Scientist: The target is a DUF402 domain-containing protein from Herpetosiphon: MSLAAYPLMAIHGFKWPKRPTAQATGYLLGADRFGHWLGISAGSAWHHSNGQQGIFEQAFVKLIPSHAYWSACFNLSDKLIDVDIVLPNQWNDQLVEEIDLEIDLLKMADGSIEIRDQAEFATVCQRWPMPTSFIEQVHSTTTQIYQQLQAQVEPFKHVGAQHLAQFLQHVAAEK

The starting binder is a nanobody: EVQLVESGGGVVQPGGSLRLSCVASRIDFSKYAMAWYRQTPGNQRDWLATILSDGYTIYADSVKGRFTVSRDNAKNTVYLQMNSLRPEDTALYYCRDLRNGYWGQGTLVTVSS

The predicted pose of the binder on its target:
């Protein structure tokens, strides 16, 4: 199946409360019981609100669960899985908006799990106060995701890697 | 420092088989995801197969059913068994340590009638 068969989606990133960061484009690959899957091809452009720009060096897929405080990228790199703690994504037919709450969890190629930017989250909460319910949700979601990565629960065990492999076939076909 | 050394390349006829090896030195990659790529002149390296630290394998459609990746952690070695080789499989083959991003030097496979 050609990449041209998939709708394009604009992906607009923000930091809490809604401070613009990066913009990119991906393919809406479809949905399964875990949520919606986007594919971002190698060579796709990204633009940051601070004037920086570049390209993605490698293709990856992004999972956006319904009504969840996380999203995940699946890669063929040292960071096999990158889970961002976010507000539930806002989207329509052509655009998804994601508000990043600073913390990410990484499943590394060596099987180790890292939690990053906890200090940055604390700093952001002091500068831009957020509702106590969001703070509680960040902490509970971080704990839940850590446990799921450690226990190798789907989609983190194999489903994400399967979606990435399928997407890589489309990228290879388009060269 | 870490070194990855591929071997087992050579010249084979279409329909033939080869087994490539990738041996790591100075690391224990039993915990690492490892991948095989190939490259033709003037092109980017194409992903072929990945083997996760738990032994789960993933293949590009172009090689699925013909190629098999495996690992022998006691020997710090990853293998690529290539069967039913075709002329379009002619390439320089690389393994990659996904944890650290290291590449080997490559081993040449030529499939010619």
């Amino acid at each position: 199946m050609s990449l041209a068969a998939y709708p394009l989606m604009a992906i607009h990133g923000f930091k809490w409360p809604k401070r613009p960061t990066a913009q990119a484009t991906g393919y809406l690959l479809g949905a399964d019981r875990f949520g919606h899957w986007l594919g971002i091809s190698a060579g796709s452009a990204w633009h940051h609100s601070n004037g920086q720009q570049g390209i993605f060096e490698q293709a990856f897929v992004k999972l956006i669960p319904s009504h969840a405080y996380w999203s995940a990228c699946f890669n063929l790199s040292d960071k096999l899985i990158d889970v961002d703690i976010v507000l539930p994504n806002q989207w329509n037919d052509q655009l998804v908006e994601e508000i990043d709450l600073e913390i990410d969890l990484l499943k590394m190629a060596d099987g180790s799990i890292e939690i990053r930017d906890q200090a940055e989250f604390a700093t952001v909460c002091q500068r831009w106060p957020m509702p106590t319910s969001f703070i509680e949700q960040v902490h509970s979601t971080t704990t839940q995701i850590y446990q799921q990565l450690q226990a190798q629960v789907e989609p983190f065990k194999h489903v994400g890697a399967q979606h990435l492999a399928q997407f890589l076939q489309h990228v290879a076909a388009e060269k | 420092e870490v070194q990855l050394v591929e071997s087992g390349g050579g010249v084979v006829q279409p329909g033939g088989s080869l087994r490539l090896s990738c041996v790591a030195s100075r690391i224990d990659f039993s915990k690492y995801a490892m991948a095989w790529y190939r490259q033709t002149p003037g092109n980017q390296r194409d992903w072929l197969a990945t083997i996760l630290s738990d032994g789960y394998t993933i293949y590009a459609d172009s090689v699925k059913g013909r190629f098999t990746v495996s690992r022998d952690n006691a020997k710090n070695t990853v293998y690529l068994q290539m069967n039913s080789l075709r002329p379009e499989d002619t390439a320089l083959y690389y393994c990659r340590d996904l944890r650290n991003g290291y590449w080997g030097q490559g081993t040449l496979v030529t499939v010619s009638s």

How does it sit?

Colleague: All structures and binding effects here are computational predictions, with no experimental measurements behind them. Numbering runs sequentially along each chain, without an antibody scheme.

The binder's framework W47 lies against target L76, A165 and L168. From CDR2, T50 meets L76, while D54, Y56 and I58 line the target helix spanning H158 to A165. CDR1 residues K31, Y32 and A33, with CDR3's R99, gather around the target's A109–D110 loop, and CDR3's L98 reaches L76 and D78.

Scientist: What does the binder mutation K31Y do?

Colleague: The mutant is expected to be a weaker binder. Lysine rests against target D110, and with tyrosine the nanobody cannot be placed reliably. A bulky neutral ring may suit that acidic neighbor poorly.

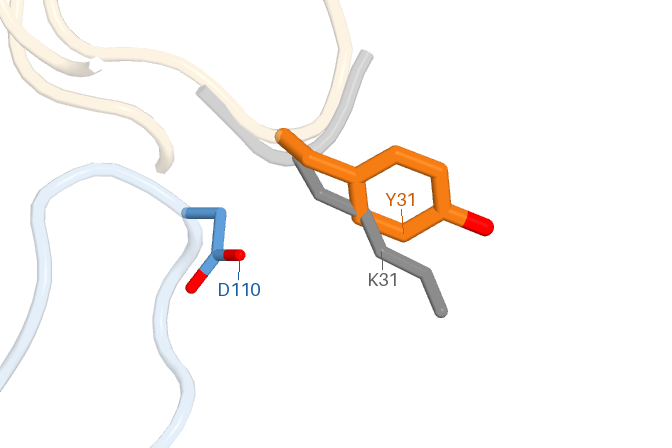
K31Y beside target D110, with the old side chain gray, the new one orange and target residues blue. Dashes in these pictures mark polar contacts in a single prediction; the text goes by what most predictions agree on, which may be fewer bonds.

Scientist: And Y32R/L52T/I58V?

Colleague: It is inferior by the score, so the starting design remains the incumbent, our best so far. Originally Y32 touches target D110, L52 grazes L80, K157 and H158, and I58 covers A161 and A165. The mutant's pose is uncertain, though smaller CDR2 side chains may cover the helix less well.

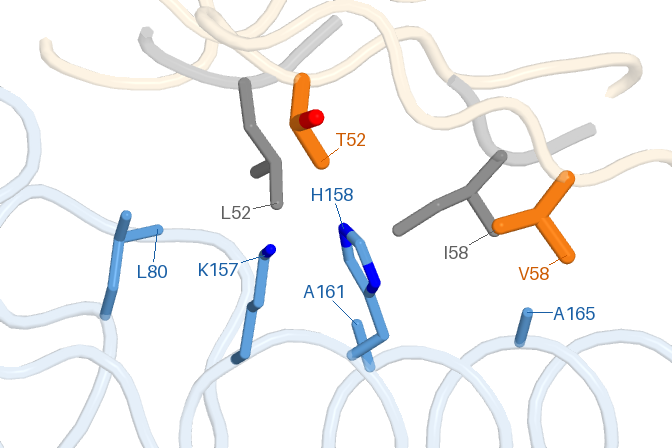
I58V and L52T with target L80, K157, H158, A161 and A165.

Scientist: What about Y32G/L52F/Y56F?

Colleague: This is predicted to stabilize the complex and becomes the incumbent. F52 packs against target L80 and A161, where leucine made little contact. F56 gives up tyrosine's hydrogen bond to Q162 but lies against both H158 and Q162, while G32 only brushes A109 and D110. Fuller hydrophobic packing at 52 is a plausible cause, but no mutation is isolated.

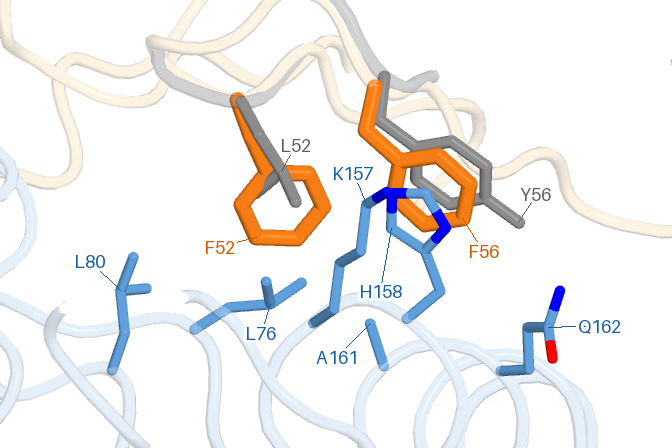
Y56F and L52F with target L76, L80, K157, H158, A161 and Q162.

Scientist: On that background, K31D/G32S/A33V?

Colleague: It is far less likely to bind, by the model, and is dropped. No dependable pose emerges. Aspartate may repel target D110, which K31 touches, and valine may crowd the backbone hydrogen bond between binder A33 and target A109.

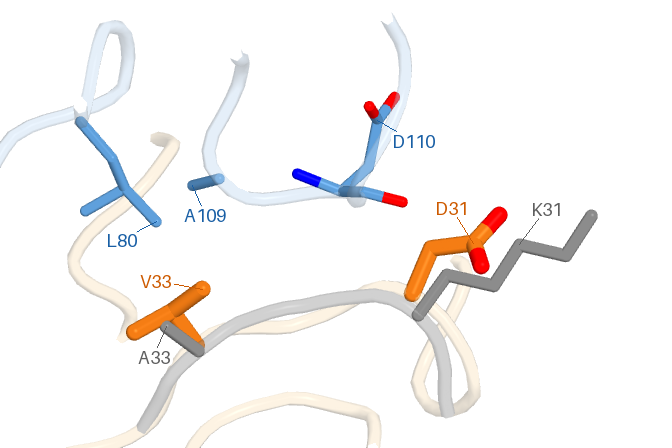
K31D and A33V laid onto the incumbent's pose, with target L80, A109 and D110.

Scientist: How does R99Q fare?

Colleague: It is expected to be a much stronger binder and is carried forward. Arginine's salt bridge to target D110 gives way to glutamine's hydrogen bonds with the backbone of A109 and D110, suggesting that a shorter neutral amide fits this loop better. Elsewhere, binder R96 gains a salt bridge to target E174, and W103 settles against that same glutamate, which may also contribute.

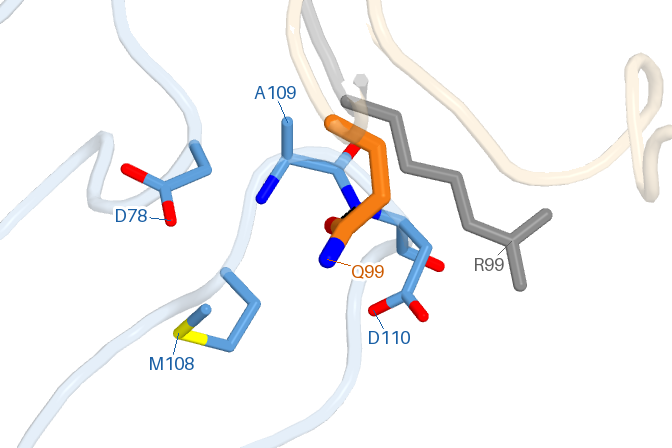
R99Q with target D78, M108, A109 and D110.

Scientist: What happens with R96P?

Colleague: It is predicted to destabilize the complex greatly. Proline loses the salt bridge to target E174. Although binder Q99 picks up M108, L98 loses its hold on L76 and D78, and Q44 leaves K175. Proline's constrained backbone may therefore disturb CDR3 beyond the missing charge.

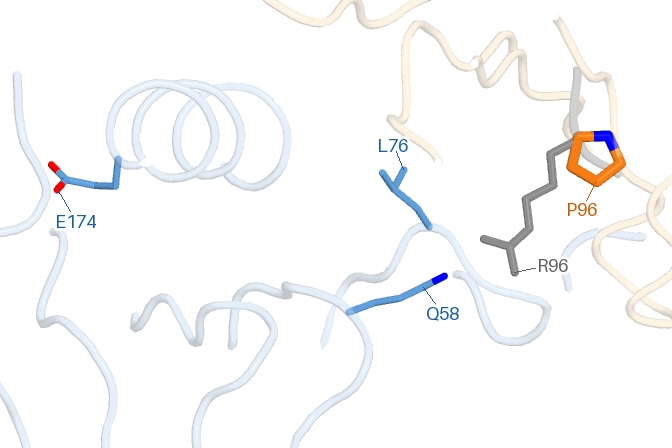
R96P with target Q58, L76 and E174.

Scientist: And F56H?

Colleague: By the score, it is far inferior. Phenylalanine lies along target H158 and Q162, whereas the histidine mutant finds no clear placement. A smaller, more polar ring probably covers that helical surface poorly.

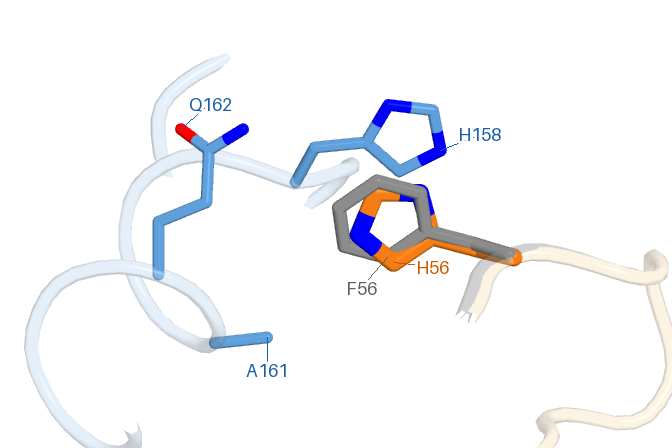
F56H laid onto the incumbent's pose, with target H158, A161 and Q162.

Scientist: What of G32R/T50F/Q99N?

Colleague: The model makes it much less likely to bind, and leaves its pose unresolved. Arginine may crowd the target loop that G32 skims, phenylalanine may not fit where T50 meets L76, and asparagine may fall short of Q99's backbone partners. Their effects cannot be separated.

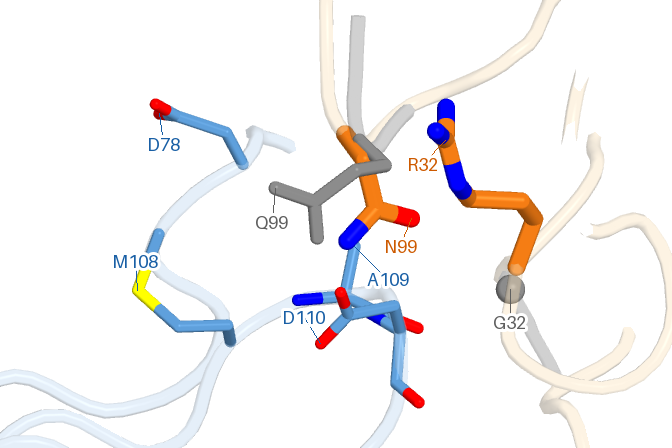
Q99N and G32R laid onto the incumbent's pose, with target D78, M108, A109 and D110.

Scientist: How about F56I?

Colleague: A much weaker binder is expected. No trustworthy arrangement replaces the packing on target H158 and Q162. Taken with histidine, this suggests that the site favors a broad, largely nonpolar ring, and that hydrophobicity alone is insufficient.

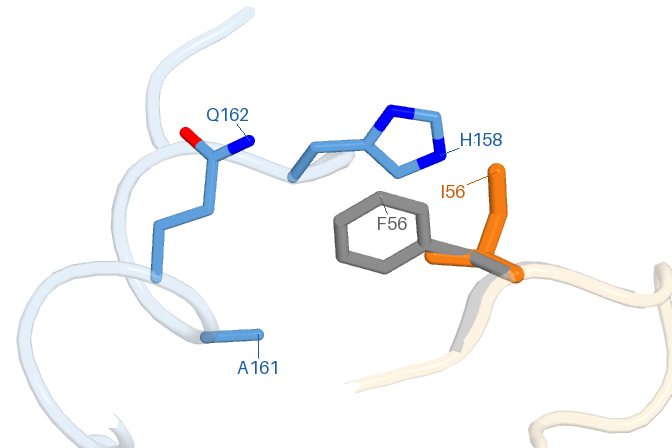
F56I laid onto the incumbent's pose, with target H158, A161 and Q162.

Scientist: And K31Y/T50S/F56T?

Colleague: It is far inferior by the score. The original residues touch target D110, L76 and the H158/Q162 pair respectively, but the new contacts cannot be read with confidence. K31Y is already unfavorable alone, and removing the ring at 56 probably adds to the cost.

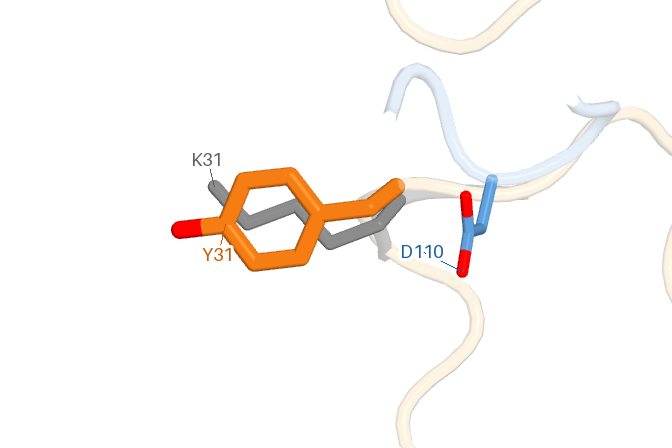
K31Y laid onto the incumbent's pose, with target D110.

Scientist: What does A33I/L98I do?

Colleague: It is predicted to destabilize the complex substantially. I33 touches target L80 and A109, and I98 touches L76 and S77, but their backbone hydrogen bonds to A109 and D78 disappear. Binder T50 and W103 also lose packing, and Q99 loses its bond to D110. Branching close to the backbone may prevent the chains from approaching snugly.

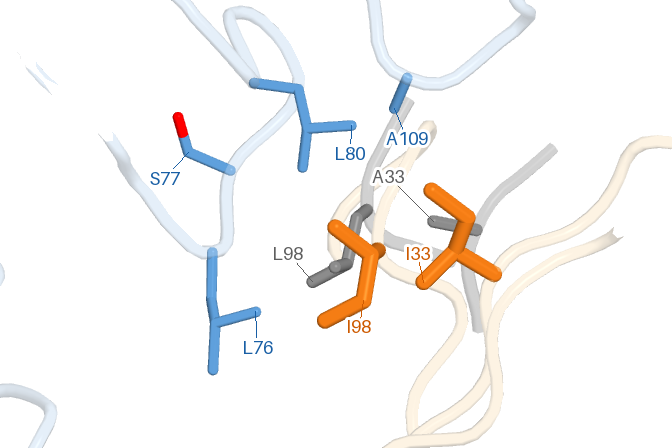
L98I and A33I with target L76, S77, L80 and A109.

Scientist: And T50E/D54T?

Colleague: Binding is far less likely, by the model, with no settled pose. Glutamate would put a charge where T50 meets the target's hydrophobic L76, and threonine may forfeit D54's hydrogen bond to H158. Either could be responsible.

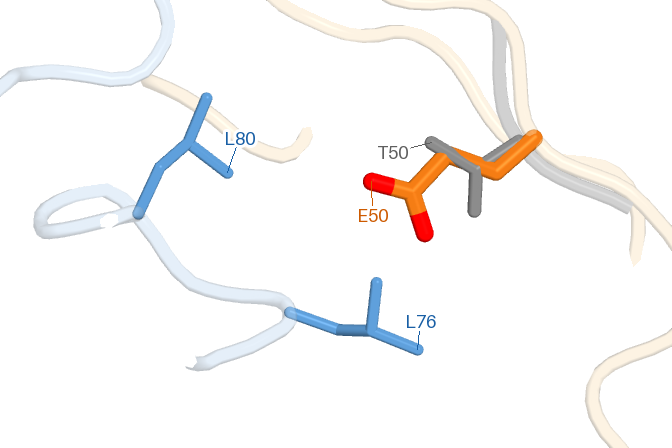
T50E laid onto the incumbent's pose, with target L76 and L80.

Scientist: What about F29S/K31S?

Colleague: This mutant is superior by the score and becomes the incumbent. Position 29 has no lasting target contact before or after, S31 gives up lysine's contact with D110, and binder Q99 stops packing against A109. The contacts do not explain the gain.

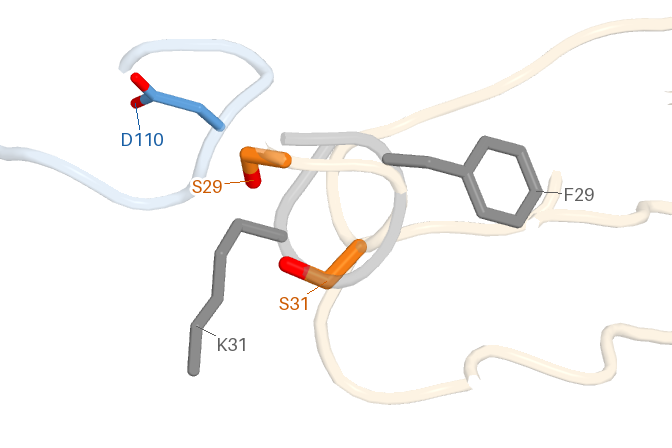
K31S and F29S with target D110.

Scientist: How does N100R/G101N compare?

Colleague: It is about level by the score, so the incumbent stays. Neither CDR3 position engages the target steadily in either form. Binder Y37 gains a contact with target E174, without evident benefit.

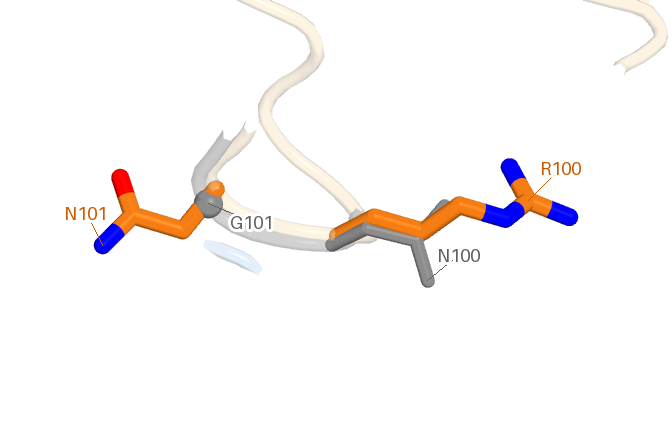
N100R and G101N, with no target residue close enough to draw.

Scientist: And L98H?

Colleague: It is expected to be a far weaker binder. Leucine rests on target L76 and makes a backbone hydrogen bond with D78, while histidine leaves the binding mode unclear. A polar ring seems a poor partner for that nonpolar side chain.

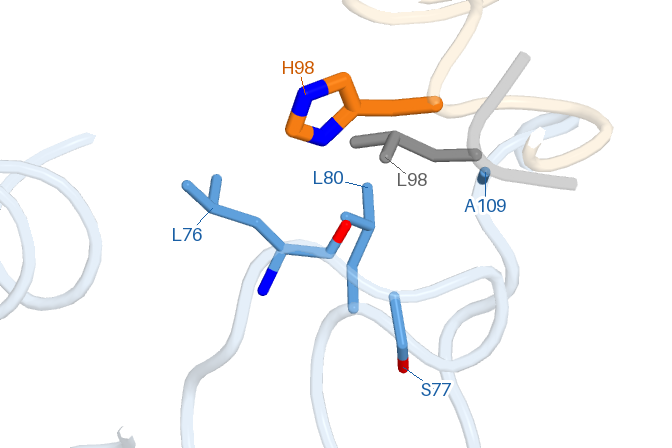
L98H with target L76, S77, L80 and A109.

Scientist: What happens with G32Y/Y59H?

Colleague: The pair is predicted to destabilize the complex sharply. G32 skims target A109 and D110, Y59 hardly reaches A165, and the mutant has no reliable placement. Such faint contacts explain little, and since the starting design accommodates Y32, tyrosine cannot simply be blamed.

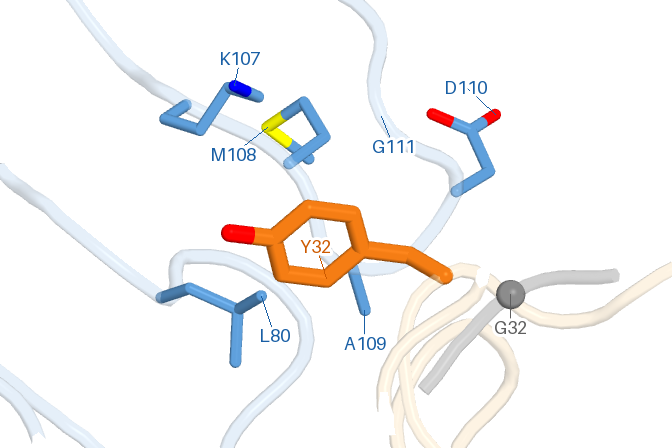
G32Y laid onto the incumbent's pose, with target L80 and K107 through G111.

Scientist: And F52Y/F56R/Q99H?

Colleague: It is much less likely to bind, by the model, and its geometry is uncertain. Tyrosine adds a hydroxyl where F52 meets nonpolar L80 and A161, arginine replaces the ring on H158 and Q162, and histidine may miss Q99's bonds to the target backbone. Any of these could contribute.

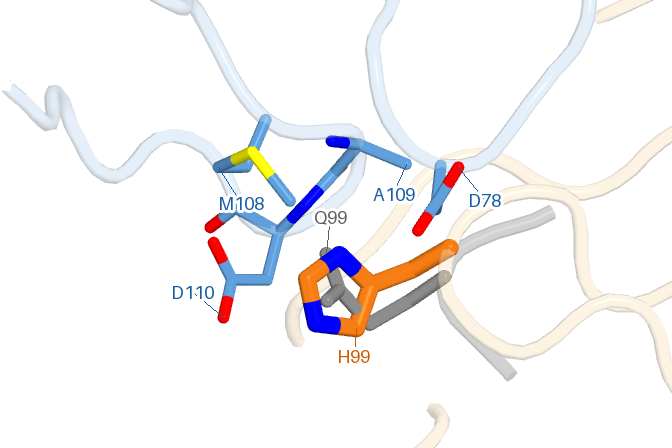
Q99H laid onto the incumbent's pose, with target D78, M108, A109 and D110.

Scientist: Which design is best overall?

Colleague: The one carrying F29S/K31S/Y32G/L52F/Y56F/R99Q, which has a confidently modelled interface and is expected to be a much stronger binder than the start: EVQLVESGGGVVQPGGSLRLSCVASRIDSSSGAMAWYRQTPGNQRDWLATIFSDGFTIYADSVKGRFTVSRDNAKNTVYLQMNSLRPEDTALYYCRDLQNGYWGQGTLVTVSS

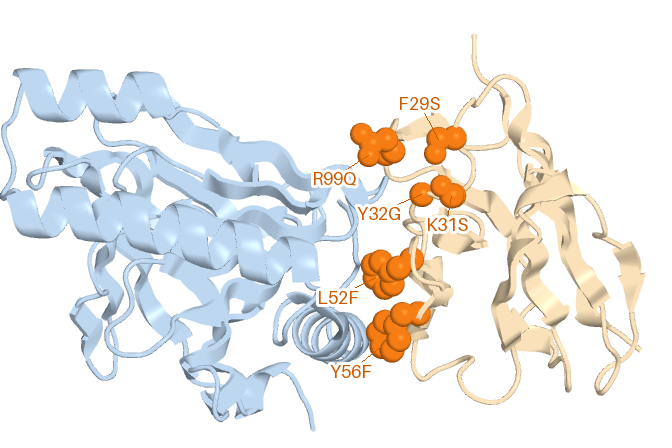
The final complex, with the target pale blue, the binder pale orange and side chains that differ from the start as orange spheres.

Scientist: What does this target want from a binder?

Colleague: The predictions favor a largely nonpolar center over target L76, L80 and the neighboring helix. The binder supplies W47, a compact T50, phenylalanines at 52 and 56, I58 and leucine at 98. Single mutations support F56 and L98 most directly.

Around that center, they favor well-placed polar contacts. Binder A33 and L98 pair their backbones with target A109 and D78, and glutamine at 99 bonds to the A109–D110 backbone, outperforming a salt-bridging arginine. Binder D54 bonds to Q152 and H158, while Y37, the positively charged R96 and W103 surround target E174. Small residues at 29, 31 and 32 belong to favorable combinations, though their individual roles are unresolved.

The predictions argue against tyrosine at 31, histidine or isoleucine at 56, proline at 96 and histidine at 98. More tentatively, because the evidence comes from combined mutations, they discourage branched side chains at 33 and bulk or charge at 50.